User: The target is the acetolactate synthase small subunit from a Chloroflexota bacterium.

Target sequence: MPGSGQTGRHVIAAIVRDRPGVLNRVASLLRARTFNIESLAVGRSEAPDLSRMTIVLHGDDYGVEQVSKQLYRLIDVLKVQDMTAERSIEHELALIKVRATNANRAEVLKLVELSHGRIVDVAADAVVVEAAGSPDEIVGLVDHLSTYGIKELVRTGSVVMARGSQSIGYEGANR

Starting binder: MVNLIALLLALLIIRQNGIGAGGFSEEEYEELFKKLSEKAEKDDRFPPHYSFHPDNAKEQFAKMYEEYKQ

A model of the two together, with the target as the first chain:
């Protein structure tokens, strides 16, 4: 049946209280599992003293469900939600330094424009492209730019939120 | 000083994706992770913002780890 035993990509959002040790305990729990962790992003949430964490990992549905339940049990972890099947927005930022000569610069700029990227720096033999979008959109742009030569690539990894008016619920939010 | 949580998370990403970080054996990884985890558990400082991706995690870890060793 679908999802049973099949390894797949999961995007998990977690809300944690900003206290010493909380992220250490999350990291330790993740270490104990065999997931490939595609990315990890942590930043301050809209609520004071809370942080939002986005974990993108590859594992089977059962294993991810189990680790999600275990994360919920940790002190200072207020909410864990697997966003994979949700209608969501998953975006990351990338900075891509690409080789650009007098001969190819116009092509590079056109490609970046068509991909909704931005030129944020211009040098004699390179340009820096900023792009925000889904991981697939970022990978697609990097693949197209690779024919000109990628000199440097930095990716943040994803952040995620549900589409529409709904927000991730946690103890303070549901009073 | 190097933020211990940032270093630990970078190490986690590298290890869990099979990316070599200076050729750490399984034993060396376990020892380093435990050492960093013990220190991080005692650290009062709150980490503000971190993001890690396998495409750049190796370089990020290497820079932070060199600073940490000093």
């Amino acid at each position: 049946m679908p999802g049973s035993g099949q390894t797949g990509r999961h995007v998990i959002a977690a809300i944690v209280r900003d206290r010493p040790g909380v992220l250490n305990r999350v990291a330790s729990l993740l270490r104990a599992r065999t997931f490939n962790i595609e990315s990890l992003a942590v930043g301050r949430s809209e609520a004071p003293d809370l942080s939002r964490m986005t974990i993108v990992l590859h594992g089977d549905d059962y294993g991810v469900e189990q680790v999600s339940k275990q994360l919920y049990r940790l002190i200072d972890v207020l909410k864990v939600q697997d966003m994979t099947a949700e209608r969501s927005i998953e975006h990351e930022l990338a900075l891509i330094k690409v080789r650009a000569t007098n001969a190819n610069r116009a092509e590079v700029l056109k490609l970046v424009e068509l991909s909704h990227g931005r030129i944020v720096d211009v040098a004699a033999d390179a340009v820096v492209v900023e792009a925000a979008g889904s991981p697939d959109e970022i990978v697609g742009l990097v693949d197209h730019l690779s024919t000109y030569g990628i000199k440097e690539l930095v990716r943040t990894g994803s952040v995620v939120m549900a589409r529409g008016s709904q927000s991730i619920g946690y103890e303070g939010a549901n009073r | 000083m190097v933020n211990l949580i940032a270093l630990l998370l970078a190490l986690l990403i590298i290890r869990q994706n099979g990316i070599g970080a200076g050729g750490f054996s399984e034993e060396e990884y376990e020892e380093l992770f435990k050492k960093l985890s013990e220190k991080a558990e005692k650290d009062d400082r709150f980490p503000p913002h971190y993001s890690f991706h396998p495409d750049n995690a190796k370089e990020q870890f290497a820079k932070m780890y060199e600073e940490y060793k000093q």

Reply: All structures and binding outcomes here are computational predictions, and none has been measured.

User: What does Glu30Asn do to the binder?

Reply: It ranks about the same, so the starting sequence remains the best design so far. Glu30, in the binder's second helix, forms a salt bridge with target Arg31. Asn30 hydrogen-bonds to the same arginine, which suggests a neutral polar partner is enough.

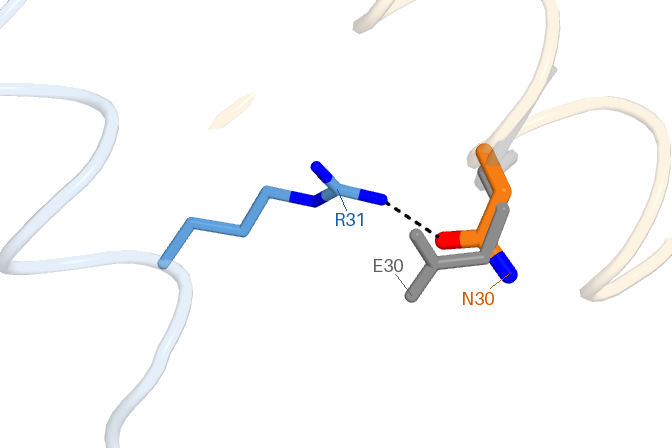
Glu30Asn beside target Arg31, with the old side chain in gray, the new one in orange and target residues in blue. Here and below, any dashes link polar atoms that lie close in one sampled model; the discussion ignores those that don't recur across predictions.

User: And Glu41Pro, in the same helix?

Reply: The modelled interaction gets weaker. Glu41 hydrogen-bonds to target Asn24 and pairs with target Arg25, while the mutant cannot be placed reliably. Proline can make neither side-chain interaction and may also distort the helix.

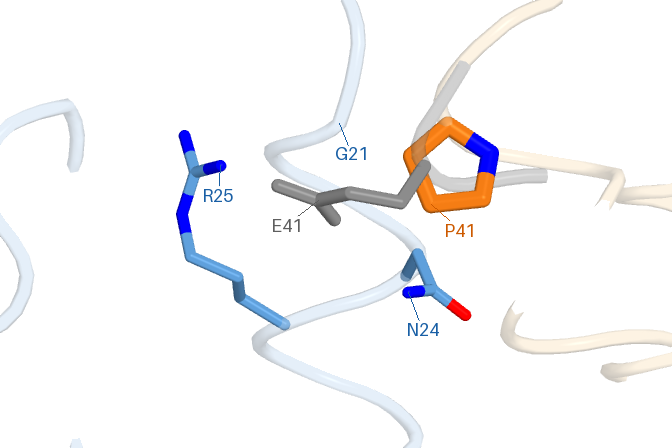
Glu41Pro with target Gly21, Asn24 and Arg25.

User: How does Phe33Glu fare?

Reply: It is far inferior by the score. Phe33, also in the second helix, lies against target Ala27, Ser28 and Arg31. With glutamate, the binding arrangement becomes uncertain. Although an arginine is nearby, this spot probably needs a broad nonpolar surface more than a negative charge.

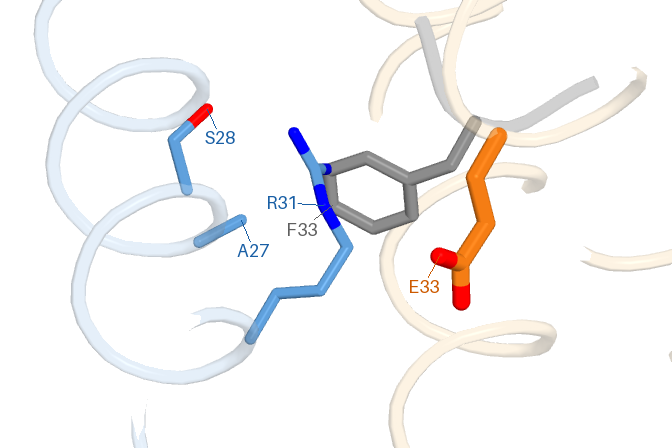
Phe33Glu with target Ala27, Ser28 and Arg31.

User: What about Leu12Ala, in the first helix?

Reply: That mutant ranks far worse. Leu12 nestles among target Ala27, Leu30, Arg31 and Ile37, and no dependable complex emerges with alanine. The short methyl group probably leaves this largely hydrophobic patch unfilled.

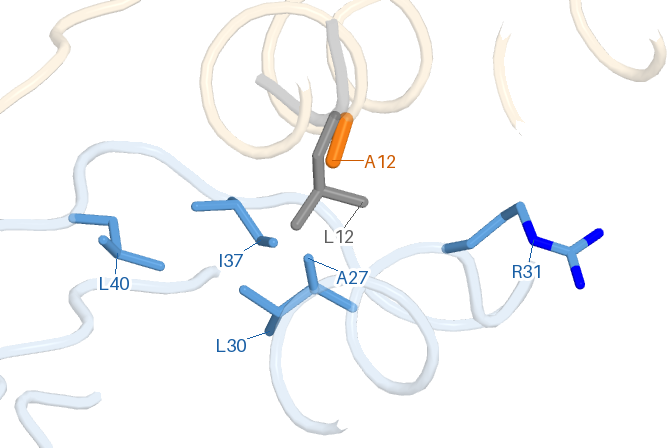
Leu12Ala with target Ala27, Leu30, Arg31, Ile37 and Leu40.

User: What happens with Tyr29Phe?

Reply: The ranking is essentially unchanged, and Tyr29 stays. In the second helix, the tyrosine touches target Arg31, whereas phenylalanine has no consistent contact with the target. Both the hydroxyl and that contact appear dispensable.

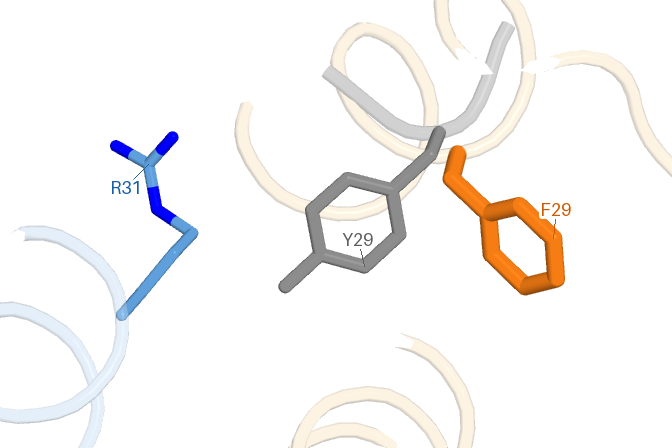
Tyr29Phe with target Arg31.

User: How does Glu30Ile compare?

Reply: The modelled interaction gets much weaker. Isoleucine cannot reproduce the salt bridge to target Arg31, and the mutant has no well-defined placement. Since asparagine is tolerated, losing the charge alone is an unlikely explanation. The position seems to need a hydrogen-bond acceptor, or to dislike a branched nonpolar group.

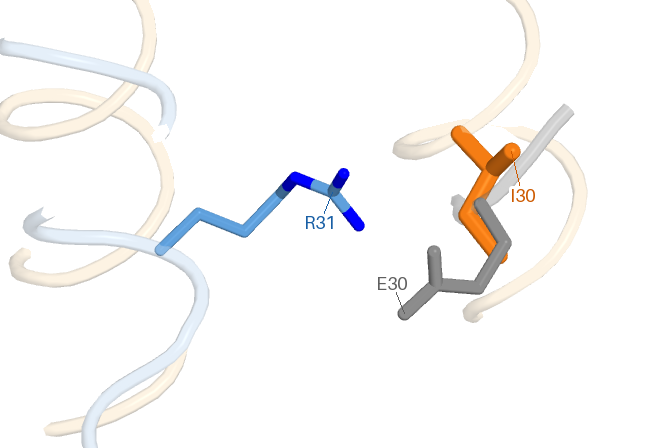
Glu30Ile laid onto the earlier design's pose, with target Arg31.

User: And Leu12Trp?

Reply: By the score, it is far inferior. Leucine's fit between target Ala27, Leu30, Arg31 and Ile37 gives way to an uncertain complex. Tryptophan is hydrophobic but probably too bulky. Taken with the alanine mutant, this points to a site suited to a medium-sized side chain.

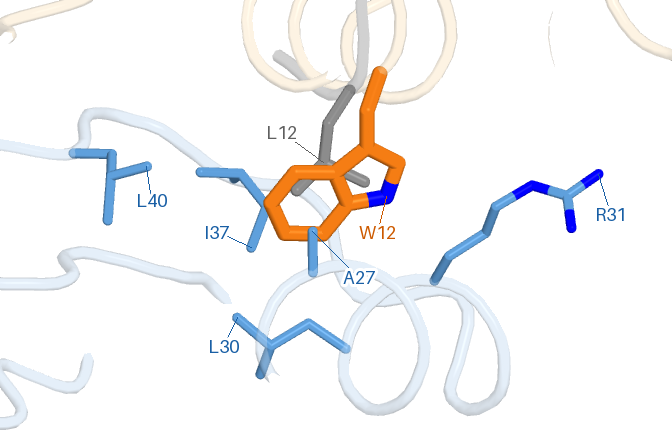
Leu12Trp with target Ala27, Leu30, Arg31, Ile37 and Leu40.

User: What does Ala40Lys do?

Reply: It ranks much worse. Ala40 sits in the second helix against target Asn24, and the lysine mutant yields no trustworthy arrangement. A long, charged side chain may not fit where the binder approaches the target so closely.

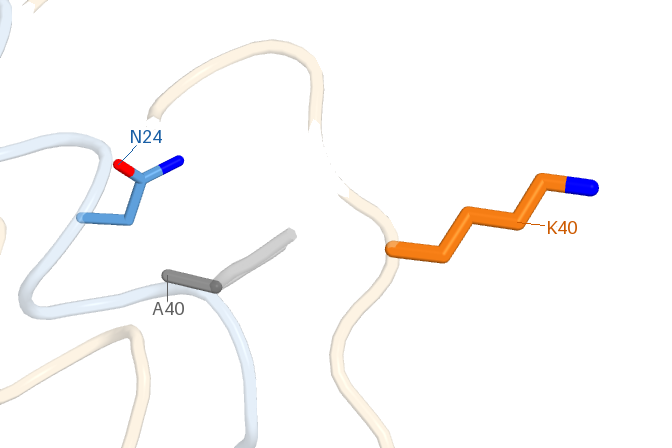
Ala40Lys laid onto the earlier design's pose, with target Asn24.

User: How about Asp55Glu, in the third helix?

Reply: The score hardly moves, so the mutation is not kept. Asp55 forms a salt bridge with target Arg155, while the longer glutamate rests against target Leu153 instead. Binder Tyr29 also loses touch with target Arg31. The salt bridge thus seems replaceable.

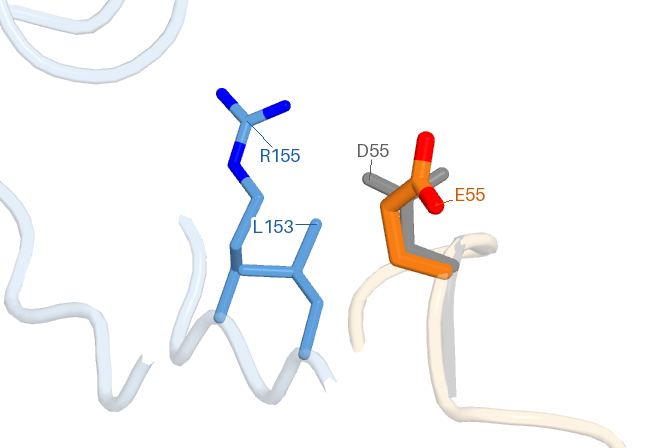
Asp55Glu with target Leu153 and Arg155.

User: And Asn17Glu?

Reply: It ranks level with the starting sequence, which stays in place. Asn17, in the first helix, hydrogen-bonds to the backbone of target Ile37, but glutamate finds no lasting partner. Binder Gln16 loses its bonds to the backbone of target Leu30 and Arg33 and touches target Asn36. Binder Arg15 gains a bond to the backbone of target Arg31, though this brings their positive charges close. These gains and losses may cancel.

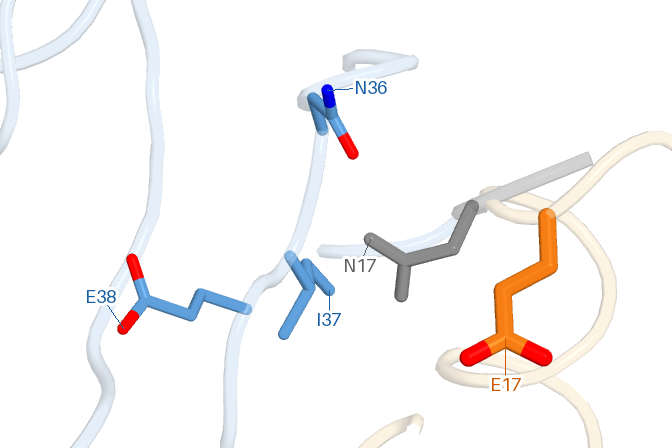
Asn17Glu with target Asn36, Ile37 and Glu38.

User: What is the result for Pro54Asp?

Reply: The predicted interaction weakens sharply. Pro54, in the third helix, leans on target Glu38, and with aspartate the binder's position is unresolved. Repulsion between the neighboring carboxylates is a plausible cause.

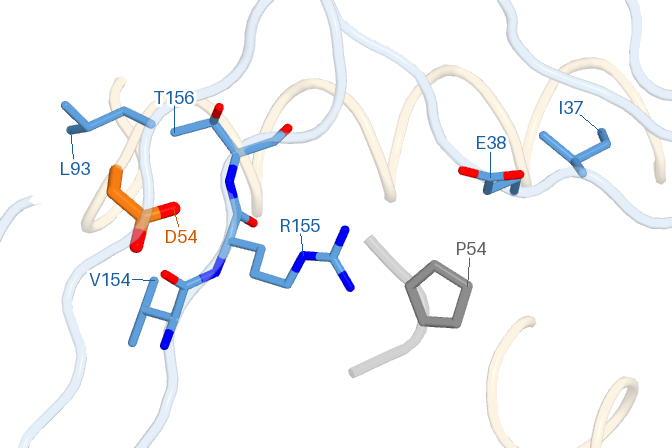
Pro54Asp laid onto the earlier design's pose, with target Ile37, Glu38, Leu93, Val154, Arg155 and Thr156.

User: And Pro54Ala?

Reply: This mutant is far superior by the score and becomes the best design so far. Alanine keeps the contact with target Glu38 and adds a backbone-to-backbone hydrogen bond to it. Binder His53 now touches target Glu38 and Ser39, and binder Asn17 touches target Asn36. Proline lacks a backbone NH, so alanine probably helps by supplying one without aspartate's negative charge.

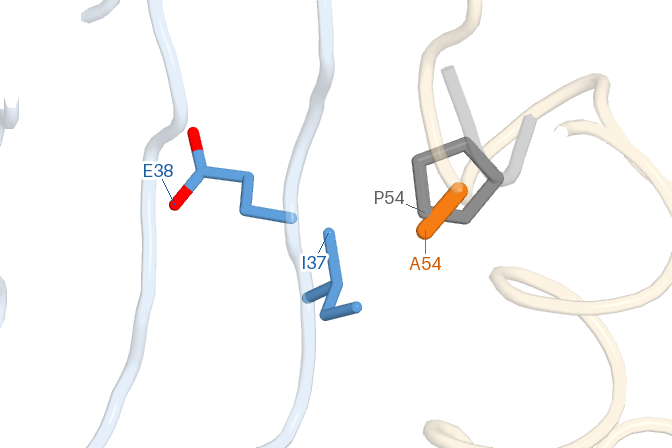
Pro54Ala with target Ile37 and Glu38.

User: With Ala54 in place, what does Phe52Ile do?

Reply: It ranks better and is carried forward. In the binder's strand, Phe52 makes backbone hydrogen bonds with target Leu40 and Thr156, and isoleucine keeps only the bond to Leu40. Elsewhere, binder Ile13 gains contact with target Leu40, and binder Gln16 bonds to the backbone of target Phe35. Isoleucine favors strands, and its smaller size may let the first helix settle against the target.

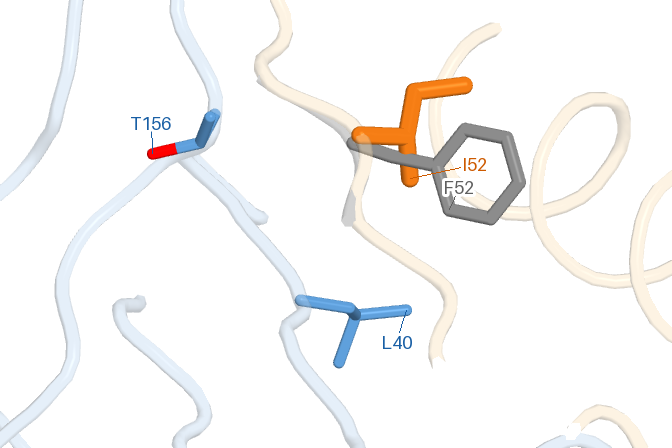
Phe52Ile with target Leu40 and Thr156.

User: What about Phe46Pro?

Reply: The modelled interaction is about as strong as before, and Phe46 is retained. From its loop, the ring touches target Asp18, Val22, Leu23 and Ser51, contacts that proline gives up. Binder His49 may compensate, as it now lies against target Gly43 and Arg44 and hydrogen-bonds to that arginine's backbone.

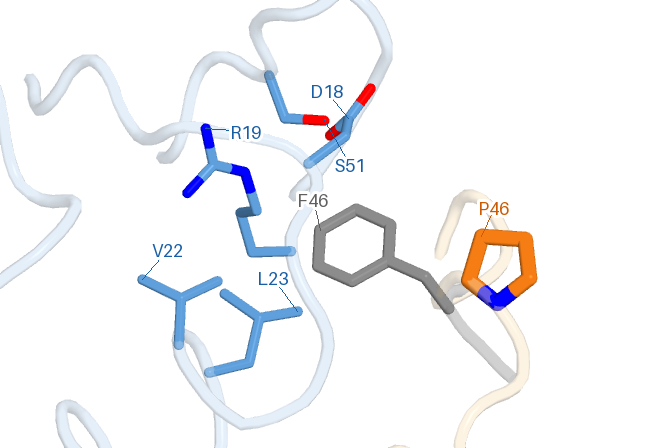
Phe46Pro with target Asp18, Arg19, Val22, Leu23 and Ser51.

User: How does Ile52Lys turn out?

Reply: It ranks far below the best design so far. Ile52 pairs through its backbone with target Leu40, while the lysine mutant has no reliable binding geometry. Lysine could make the same backbone bond, so that contact does not explain the drop. Given that phenylalanine and isoleucine both support a defined complex, the position probably needs a hydrophobic side chain.

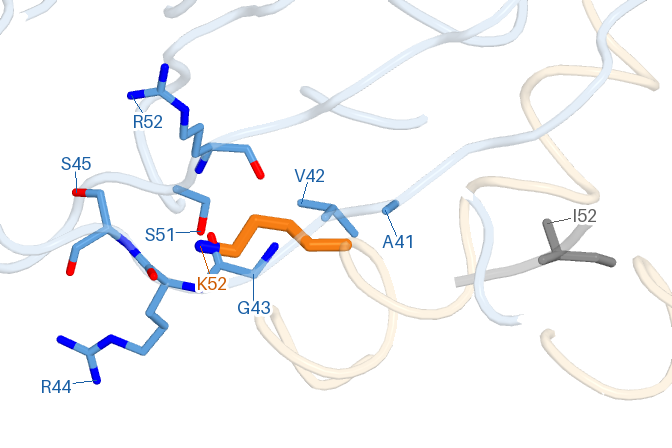
Ile52Lys laid onto the earlier design's pose, with target Ala41, Val42, Gly43, Arg44, Ser45, Ser51 and Arg52.

User: And Arg15Met, in the first helix?

Reply: The modelled interaction gets stronger, making this the best design so far. Arg15 has no regular contact with the target, whereas methionine rests against target Arg31. Binder Gln16 gains a hydrogen bond to that arginine, and binder Ile52 regains the backbone bond to target Thr156. Replacing a positive charge near Arg31 with a flexible nonpolar chain likely suits this surface.

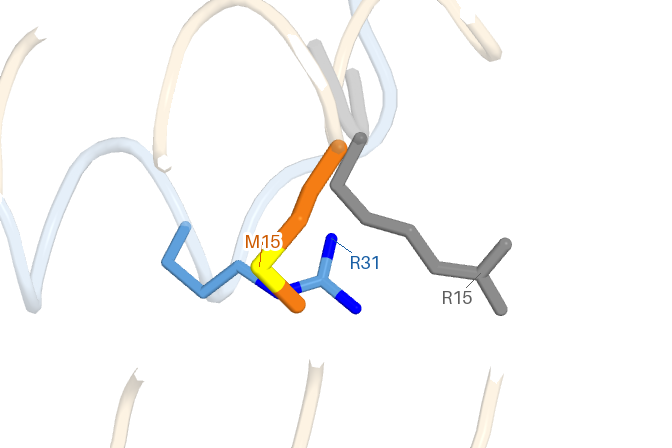
Arg15Met with target Arg31.

User: What does Leu8Arg do?

Reply: It is neither superior nor inferior by the score, so Leu8 stays. This first-helix leucine lies against target Asn24 and Ala27. Arginine instead hydrogen-bonds to target Ser28 and to both the side chain and backbone of Asn24. Meanwhile, binder Ile13 loses contact with target Ser39, and binder Ala40 with target Asn24. The new bonds seem only to offset the lost packing.

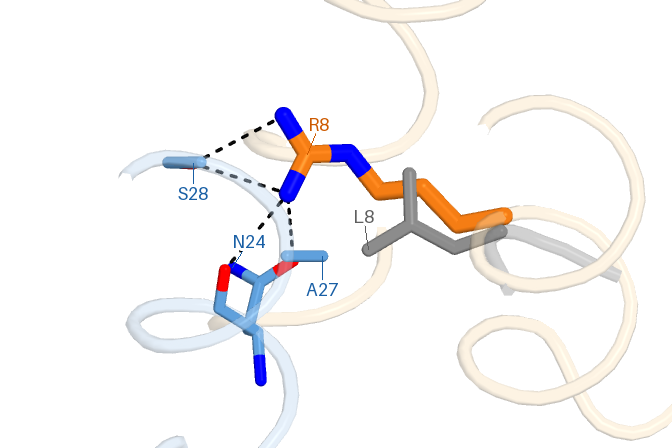
Leu8Arg with target Asn24, Ala27 and Ser28.

User: Which design is best overall, and what does this target want from a binder?

Reply: The best is Arg15Met + Phe52Ile + Pro54Ala, which ranks far better than the start and has a confidently predicted interface.

Final binder: MVNLIALLLALLIIMQNGIGAGGFSEEEYEELFKKLSEKAEKDDRFPPHYSIHADNAKEQFAKMYEEYKQ

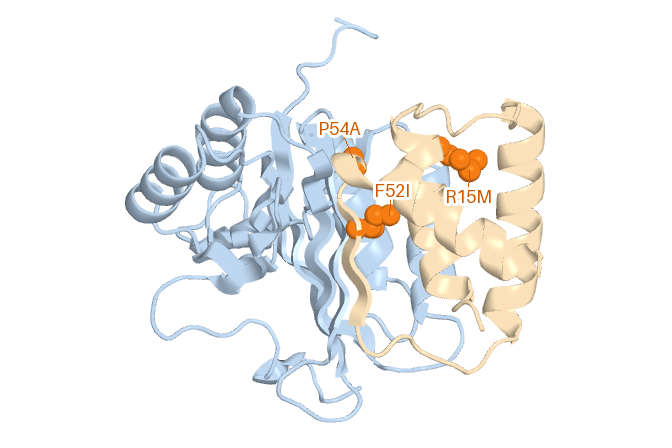
The final complex, with the target in pale blue, the binder in pale orange and side chains that differ from the start as orange spheres.

Against the target's helix, the predictions favor well-fitted nonpolar side chains on the binder: a medium-sized leucine at 12, phenylalanine at 33 and a small alanine at 40. Around target Arg31, they favor methionine over arginine at binder position 15 and a hydrogen-bond acceptor at 30. Binder Glu41 supplies a polar partner for target Asn24 and Arg25.

Along the target's strand, they favor backbone pairing from binder Tyr50, Ile52 and Ala54 to target Val42, Leu40 and Glu38. Position 52 does best with a strand-forming hydrophobic residue, and 54, the site of the largest gain, with a small, uncharged one that has a backbone NH.

Binder positions 8, 17, 29, 46 and 55 each tolerate the substitution tried. The predictions disfavor a much smaller or larger side chain at 12, isoleucine at 30, proline at 41, negative charge at 33 or 54, and lysine at 40 or 52.